How can a small helical protein grip a surface that mixes greasy and aromatic side chains with charged ones? It has to cover the nonpolar patches without stranding charges away from water. The target here is a DNA-binding protein from Alistipes, possibly just one domain of it, and the binder is a 64-residue minibinder. All structures and binding effects here are computed, not measured.

Target sequence: MEFTEILRGRYGLSERAAGVLMRHASQSVHARKEIIVEEGQHDQEIRFVTEGSARSYVMREDKCVILSFAFEGDPTSSTLGAWPGGISGHTIETMEPTTLVRLPREEIDRLFAADAELADWGRRMAEEQLRRHEEYFADFAWRDKSEQYKRVLREYPQLLQRIALKDLAAYLFVTPQSLSRIRAEIK

Starting binder: MTSLEKFFKKVKQLKNAKTEEEAEKIYKEALDILNKMKPKDRFAGMLMPHFEKFKDIVLFKLSQ

Predicted complex (target, then binder):
């Protein structure tokens, strides 16, 4: 998937606004299980997945706490909001061979200040991510694990084909055994 | 109202914050709720990294 297709198709940006972003973009290709940024490292980029997938996580007492997944068209950046400190609060790692488009955060901030269409796009991306996290908090508060699993599959339609079940279990705060039982019951 | 319900209300207030100063204040209040839960509630400990990311995204939104 081309970055222009993400900007124009998914986000509905004008040809002009997409062109402005493209001028600041660079591309990188990564192997499966490659660390893009590690928790505690300085991170000054906004990234998009154009092909492949990534997980964002932290390690706590040898347990992996999965914060989010990113697939084609998704942003994957610890710094979607981490400014001015620029220190990543989590690790981003590819789950398969992955192509990223990378944008310097400083340039993006300048563009947001100068271009109303791009500022609106940035706000809409942030609101989408906040909605996803708000739903995640609601899962802890009021949903059983079967309903949480169903919600996650709606949010990430490709999930079962793209990620290891241990990562999904970590995301749901269940054991792999419990996840297997949940999946068997729902079929 | 349970501590988890209080926390969730703060999450919603944080999402709707209008300034960085307001966002930081709400974040600290919500963090206090989580810290009071932390010794006795495994879920609170696991929510902390998600909540930190949530706050960072709010700050990104406010920079627009």

Each candidate is made from and compared with the template, the best design so far. All swaps are in the binder, while three-letter names denote target residues unless marked as the binder's.

## A ring and an isomer

What comes of swapping aspartate 56 to tyrosine and isoleucine 57 to leucine? Both sit in the binder's third helix, the aspartate against Gly81 and Ala82, the isoleucine against Ala126, Gln129 and Leu130. The candidate is a better predicted binder and becomes the template. Tyrosine reaches Ala82, Trp83 and Pro84, while leucine trades Ala126 for Leu80. A ring probably suits this nonpolar loop better than a charge, though either swap could be responsible.

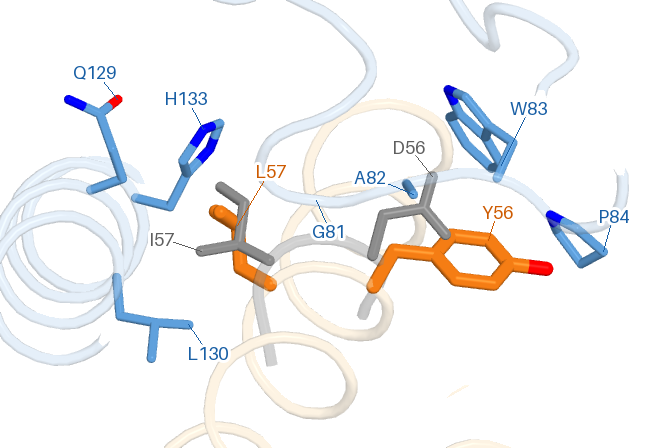
Aspartate 56 to tyrosine and isoleucine 57 to leucine near Trp83, Pro84 and Leu130, with old side chains gray, new ones orange and target residues blue. Only one of the repeated predictions is pictured each time, with dashes for its possible hydrogen bonds; the text follows the consensus of the predictions, so the two can differ.

## A charge and a hydroxyl

What about phenylalanine 8 to arginine with phenylalanine 60 to tyrosine? The former, in the first helix, covers Glu134, Phe137, Ala138, Ala141 and Trp142; the latter, in the third, touches Leu80, Gly81, Arg105, Phe112 and Ala126. This is a far poorer predicted binder. Arginine keeps only Trp142, and tyrosine meets Ala82 but retains just Leu80 and Ala126. Both patches may resist added polarity.

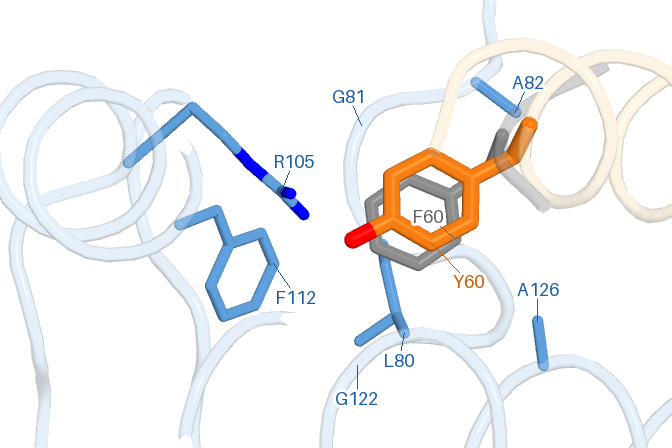
Phenylalanine 60 to tyrosine, with Leu80, Phe112 and Ala126.

## Leucines for rings

Suppose the swaps are phenylalanine 8 to leucine and phenylalanine 54 to leucine? The ring at 54, in the third helix, spans Leu130, His133, Glu134 and Phe137, adjoining the patch under position 8. A much poorer predicted binder results. Leucine 8 loses Glu134 and Ala138, and leucine 54 loses His133 and Glu134, suggesting that greasiness cannot replace a ring's breadth.

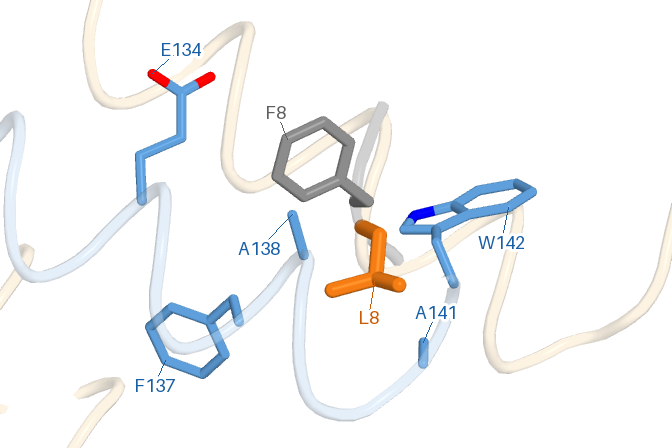
Phenylalanine 8 to leucine, beside Phe137, Ala141 and Trp142.

## Along the first helix

And phenylalanine 8 to leucine with lysine 15 to histidine? The ring lies across the Phe137 patch, and the lysine forms a salt bridge with Glu134. The candidate is a far poorer predicted binder, with no reliable placement on the target. Shorter and mostly neutral, histidine probably cannot keep that bridge, but the smaller residue at 8 may also matter.

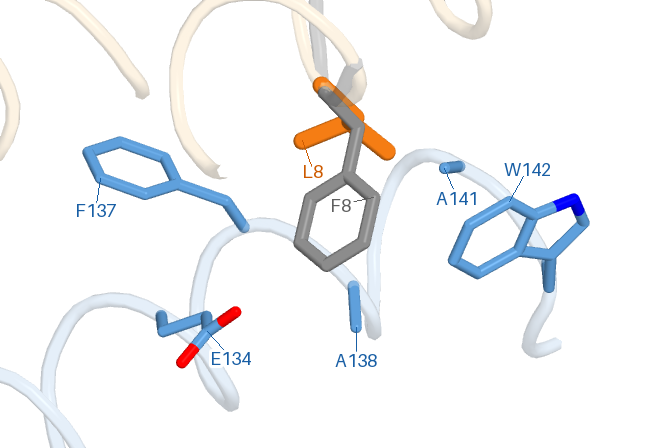
Phenylalanine 8 to leucine, laid onto the template's pose near Phe137 and Trp142.

## Exchanging sizes

What follows from valine 11 to phenylalanine and phenylalanine 43 to valine? The first-helix valine touches Phe137, and the third-helix ring touches Phe140. Together they make a much poorer predicted binder. The new ring reaches Glu134 and Phe137, but the binder's Phe7 loses Phe137, perhaps through crowding. Valine 43 seems too short to hold any contact.

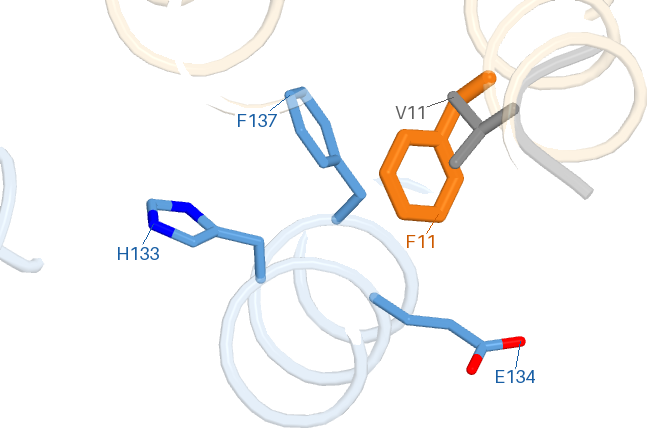
Valine 11 to phenylalanine, with Glu134 and Phe137.

## At a glycine

What does glycine 45 to asparagine do? This third-helix glycine has no lasting contact with the target. The variant is a far poorer predicted binder. Asparagine only grazes Glu61, the binder shifts, and its Phe8 loses Glu134 and Ala138. There may be little room for a side chain here.

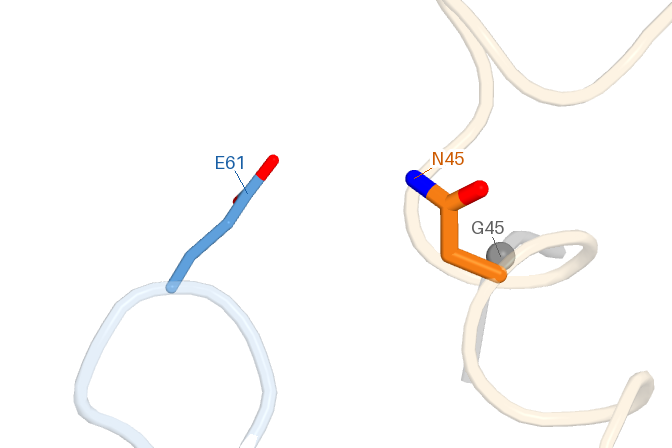
Glycine 45 to asparagine, near Glu61.

## Removing a charge

How does lysine 53 to leucine fare? The lysine, midway along the third helix, rests on His90 and His133. The swap yields a better predicted binder, which becomes the template. Leucine lies against Ser77, Trp83 and His133, probably filling this ring-lined spot without the cost of burying a charge.

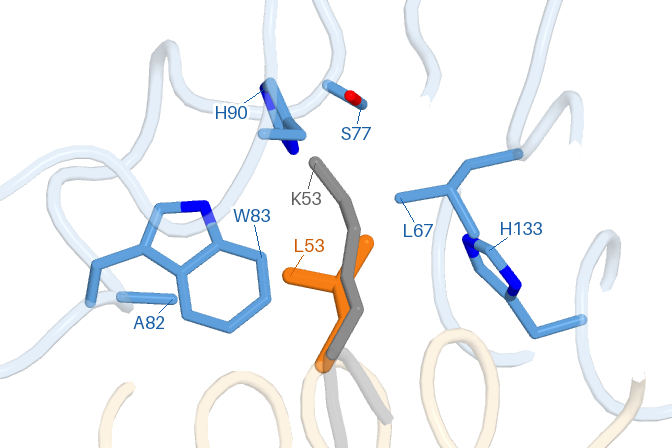
Lysine 53 to leucine, among Trp83, His90 and His133.

## Two flexible chains

What happens with leucine 47 to methionine and histidine 50 to lysine? In the third helix, the leucine contacts Phe137 and Phe140. The histidine hydrogen-bonds to the Ile66 backbone and nestles against Leu67, Tyr136 and Phe137. This candidate is a much poorer predicted binder and finds no dependable pose. Lysine is unlikely to reproduce histidine's combined packing and hydrogen bonding, although methionine may share the blame.

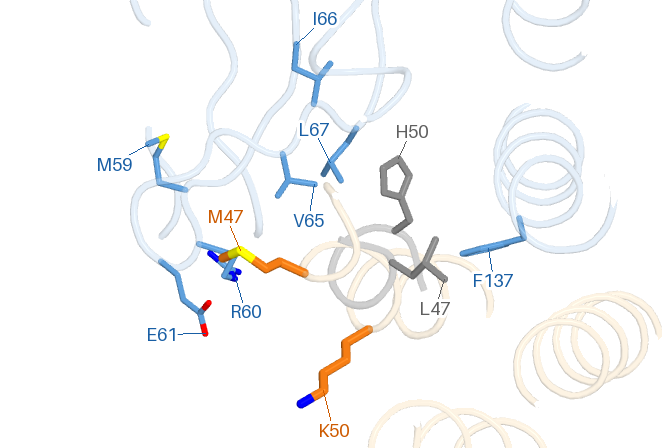
Leucine 47 to methionine and histidine 50 to lysine, laid onto the template's pose near Ile66, Leu67 and Phe137.

## Around Phe137

What of phenylalanine 7 to isoleucine with phenylalanine 51 to alanine? These rings meet Phe137 from the first and third helices. The outcome is a far poorer predicted binder whose position is uncertain. Shrinking both may uncover Phe137 or loosen the binder's own core.

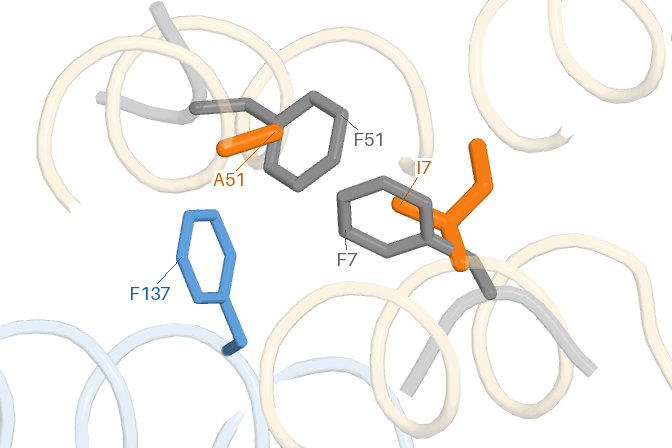
Phenylalanine 7 to isoleucine and phenylalanine 51 to alanine, laid onto the template's pose at Phe137.

## Two amides

How do glutamate 52 to glutamine and phenylalanine 54 to asparagine play out? The third-helix glutamate leans on Trp83, while the ring spans Leu130 to Phe137. The pair gives a much poorer predicted binder in a different pose. Glutamine touches Gly81 and hydrogen-bonds to the Ala82 backbone, but asparagine keeps only Leu130. As with leucine at 54, the lost ring is a plausible cause.

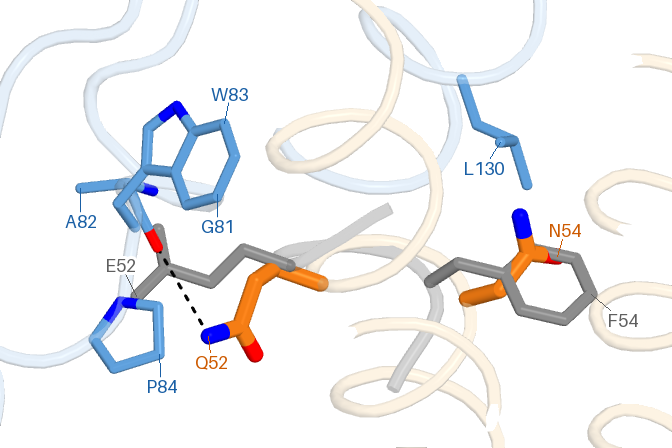
Glutamate 52 to glutamine and phenylalanine 54 to asparagine near Ala82, Trp83 and Leu130, with the old binder laid onto the new pose.

## Leucine and lysine

What if the swaps are phenylalanine 51 to leucine and phenylalanine 60 to lysine? The first ring touches Phe137; the second sits among Leu80, Phe112, Gly122 and Ala126. The candidate is a far poorer predicted binder, lacking a trustworthy pose. A charge in that nonpolar pocket is the likelier culprit.

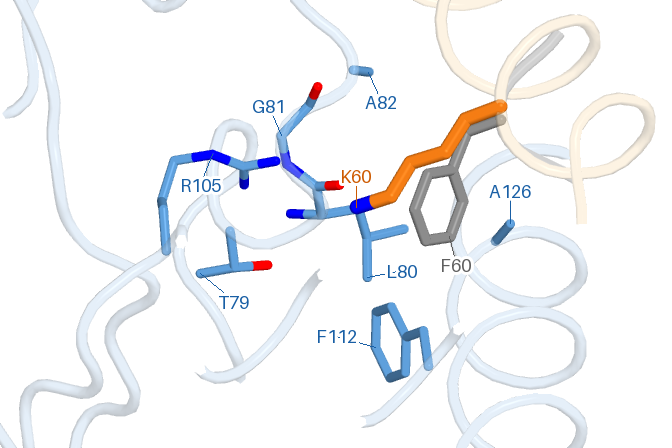
Phenylalanine 60 to lysine, laid onto the template's pose near Leu80, Phe112 and Ala126.

## Positions 43 and 51

And phenylalanine 51 to leucine alongside phenylalanine 43 to leucine? Ring 51 meets Phe137, and ring 43 meets Phe140 and Phe173. This is a better predicted binder and the new template. Leucine 43 keeps both partners, while leucine 51 only brushes Phe137. The contacts do not clearly explain the gain, but tolerance of leucine 51 points to lysine 60 as the previous candidate's problem.

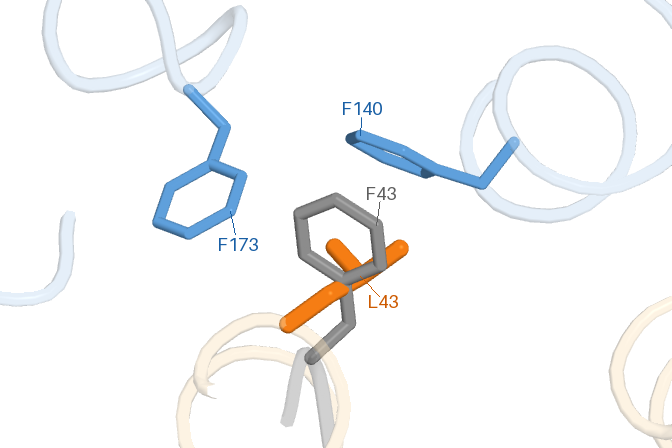
Phenylalanine 43 to leucine, with Phe140 and Phe173.

## Branching and polarity

What results from leucine 51 to isoleucine and leucine 57 to glutamine? Leucine 51 skims Phe137, and leucine 57 lies on Gln129 and Leu130. A far poorer predicted binder emerges, with no settled placement. Glutamine may cover Leu130 poorly, or isoleucine's branching may disturb the helix.

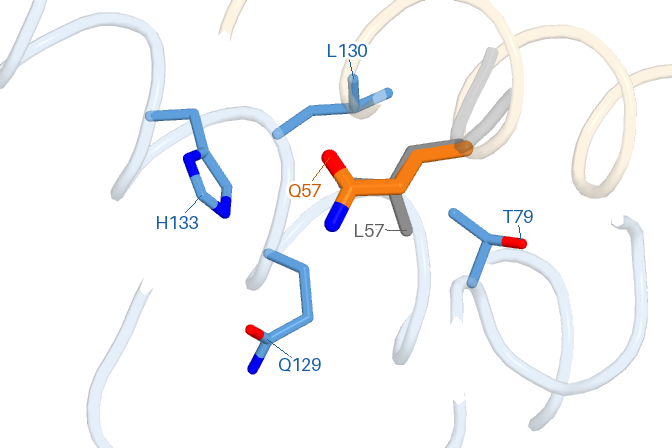
Leucine 57 to glutamine, laid onto the template's pose near Gln129 and Leu130.

## One larger, one smaller

How about leucine 53 to phenylalanine with valine 58 to alanine? In the third helix, the leucine now contacts Leu67, His90 and His133, and the valine contacts Leu130. The candidate is a much poorer predicted binder and cannot be placed with confidence. The ring may overfill its spot, while alanine may leave Leu130 exposed.

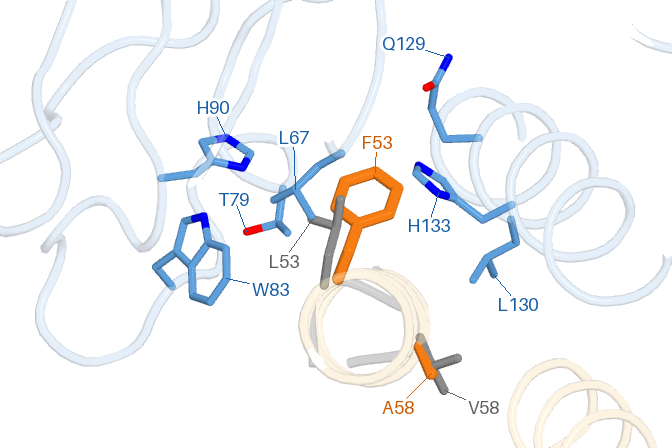
Leucine 53 to phenylalanine and valine 58 to alanine, laid onto the template's pose near His90, Leu130 and His133.

## The binder's tail

What does glutamine 64 to tyrosine change? This terminal loop residue touches Phe112, Gly122 and Arg123. The variant is about as good a predicted binder as the template, which stays. Tyrosine keeps Phe112 and hydrogen-bonds to Asp109, perhaps just offsetting the contacts it gives up.

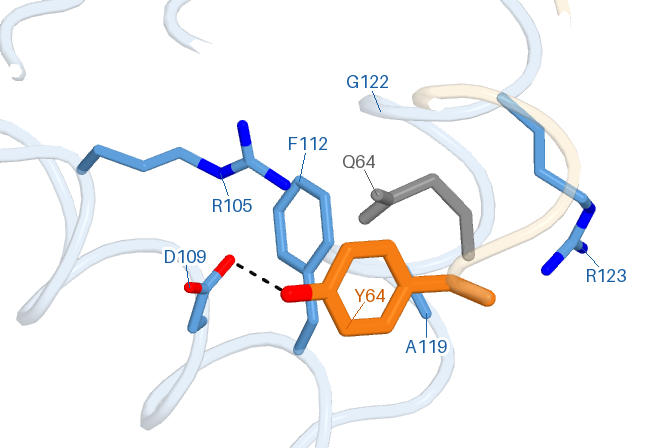
Glutamine 64 to tyrosine, with Asp109, Phe112 and Arg123.

## Opposite charges

What about phenylalanine 60 to aspartate with glutamine 64 to arginine? Both original residues touch Phe112 and Gly122. The result is a far poorer predicted binder without a credible pose. Aspartate probably suits the nonpolar pocket no better than lysine, and arginine may be repelled by Arg123.

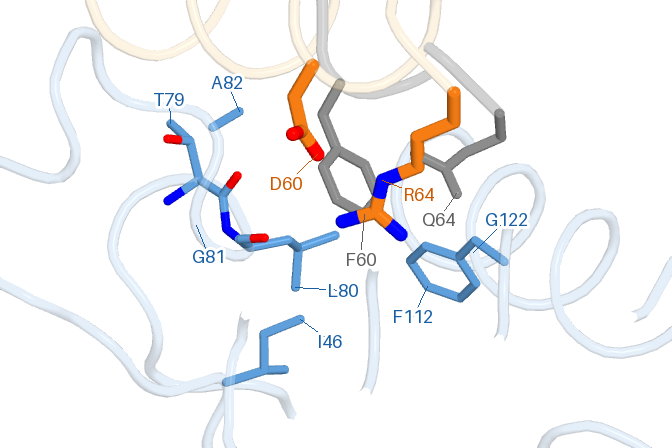
Phenylalanine 60 to aspartate and glutamine 64 to arginine, laid onto the template's pose near Leu80, Phe112 and Gly122.

## Alanine and tryptophan

Where do leucine 47 to alanine and phenylalanine 60 to tryptophan lead? The leucine contacts Phe137 and Phe140, and the ring occupies the pocket between Leu80 and Ala126. This too is a much poorer predicted binder, with no clear pose. Alanine may leave a gap, and tryptophan may be too bulky.

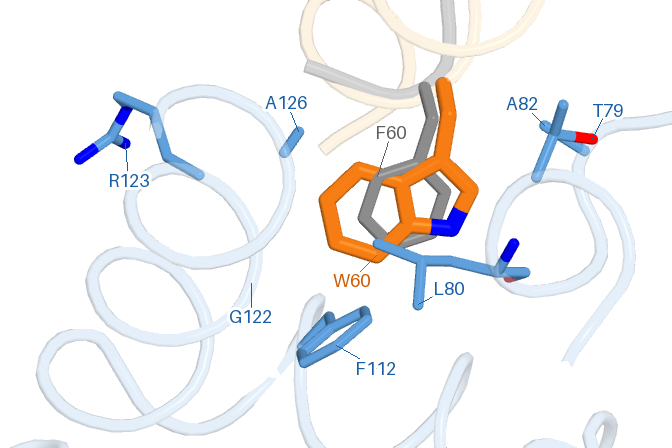
Phenylalanine 60 to tryptophan, laid onto the template's pose near Leu80, Phe112 and Ala126.

## Two charges at the rim

What comes of lysine 12 to methionine and glutamate 52 to leucine? The first-helix lysine grazes Glu134, and the glutamate rests on Trp83. The candidate is a far poorer predicted binder and adopts another pose. Methionine makes no lasting contact, and leucine hardly reaches Trp83. Such small losses do not explain the drop, though the charges may help orient the binder.

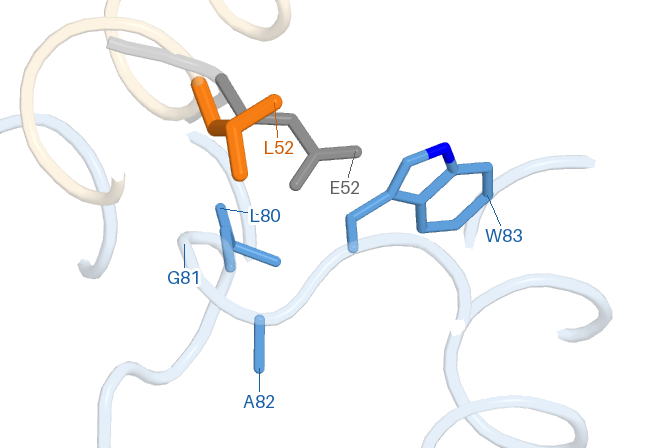
Glutamate 52 to leucine near Trp83, with the old binder laid onto the new pose.

## What the target wants

The best design carries five swaps: phenylalanine 43 to leucine, phenylalanine 51 to leucine, lysine 53 to leucine, aspartate 56 to tyrosine and isoleucine 57 to leucine. It is a far better predicted binder than the start, and its modelled interface is confident.

Final binder: MTSLEKFFKKVKQLKNAKTEEEAEKIYKEALDILNKMKPKDRLAGMLMPHLELFKYLVLFKLSQ

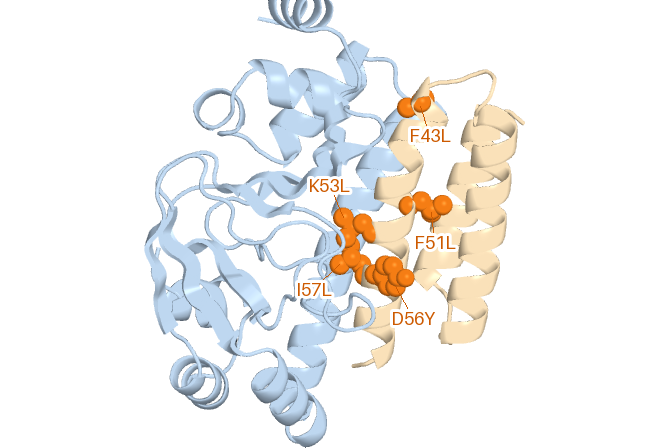
The whole final complex, with the target pale blue, the binder pale orange and side chains that differ from the start as orange spheres.

The predictions favor nonpolar side chains of closely matched size. The binder's Phe8 and Phe54 cover the helix bearing Phe137, helped by its Phe7, Val11 and Leu47, while its Phe60 fills the pocket by Leu80 and Phe112. Leucine suits binder positions 43, 51, 53 and 57, and tyrosine at 56 lies against Trp83 and Pro84. The favored design also keeps the binder's His50 for hydrogen bonds to Ile66 and Tyr136, and its Lys15 for the salt bridge with Glu134.

The predictions argue against smaller residues at binder positions 8 and 54, charge or extra bulk at 60, asparagine in place of glycine at 45, and removal of the charge at 52. Most of these lessons come from paired swaps, so each position's share remains uncertain.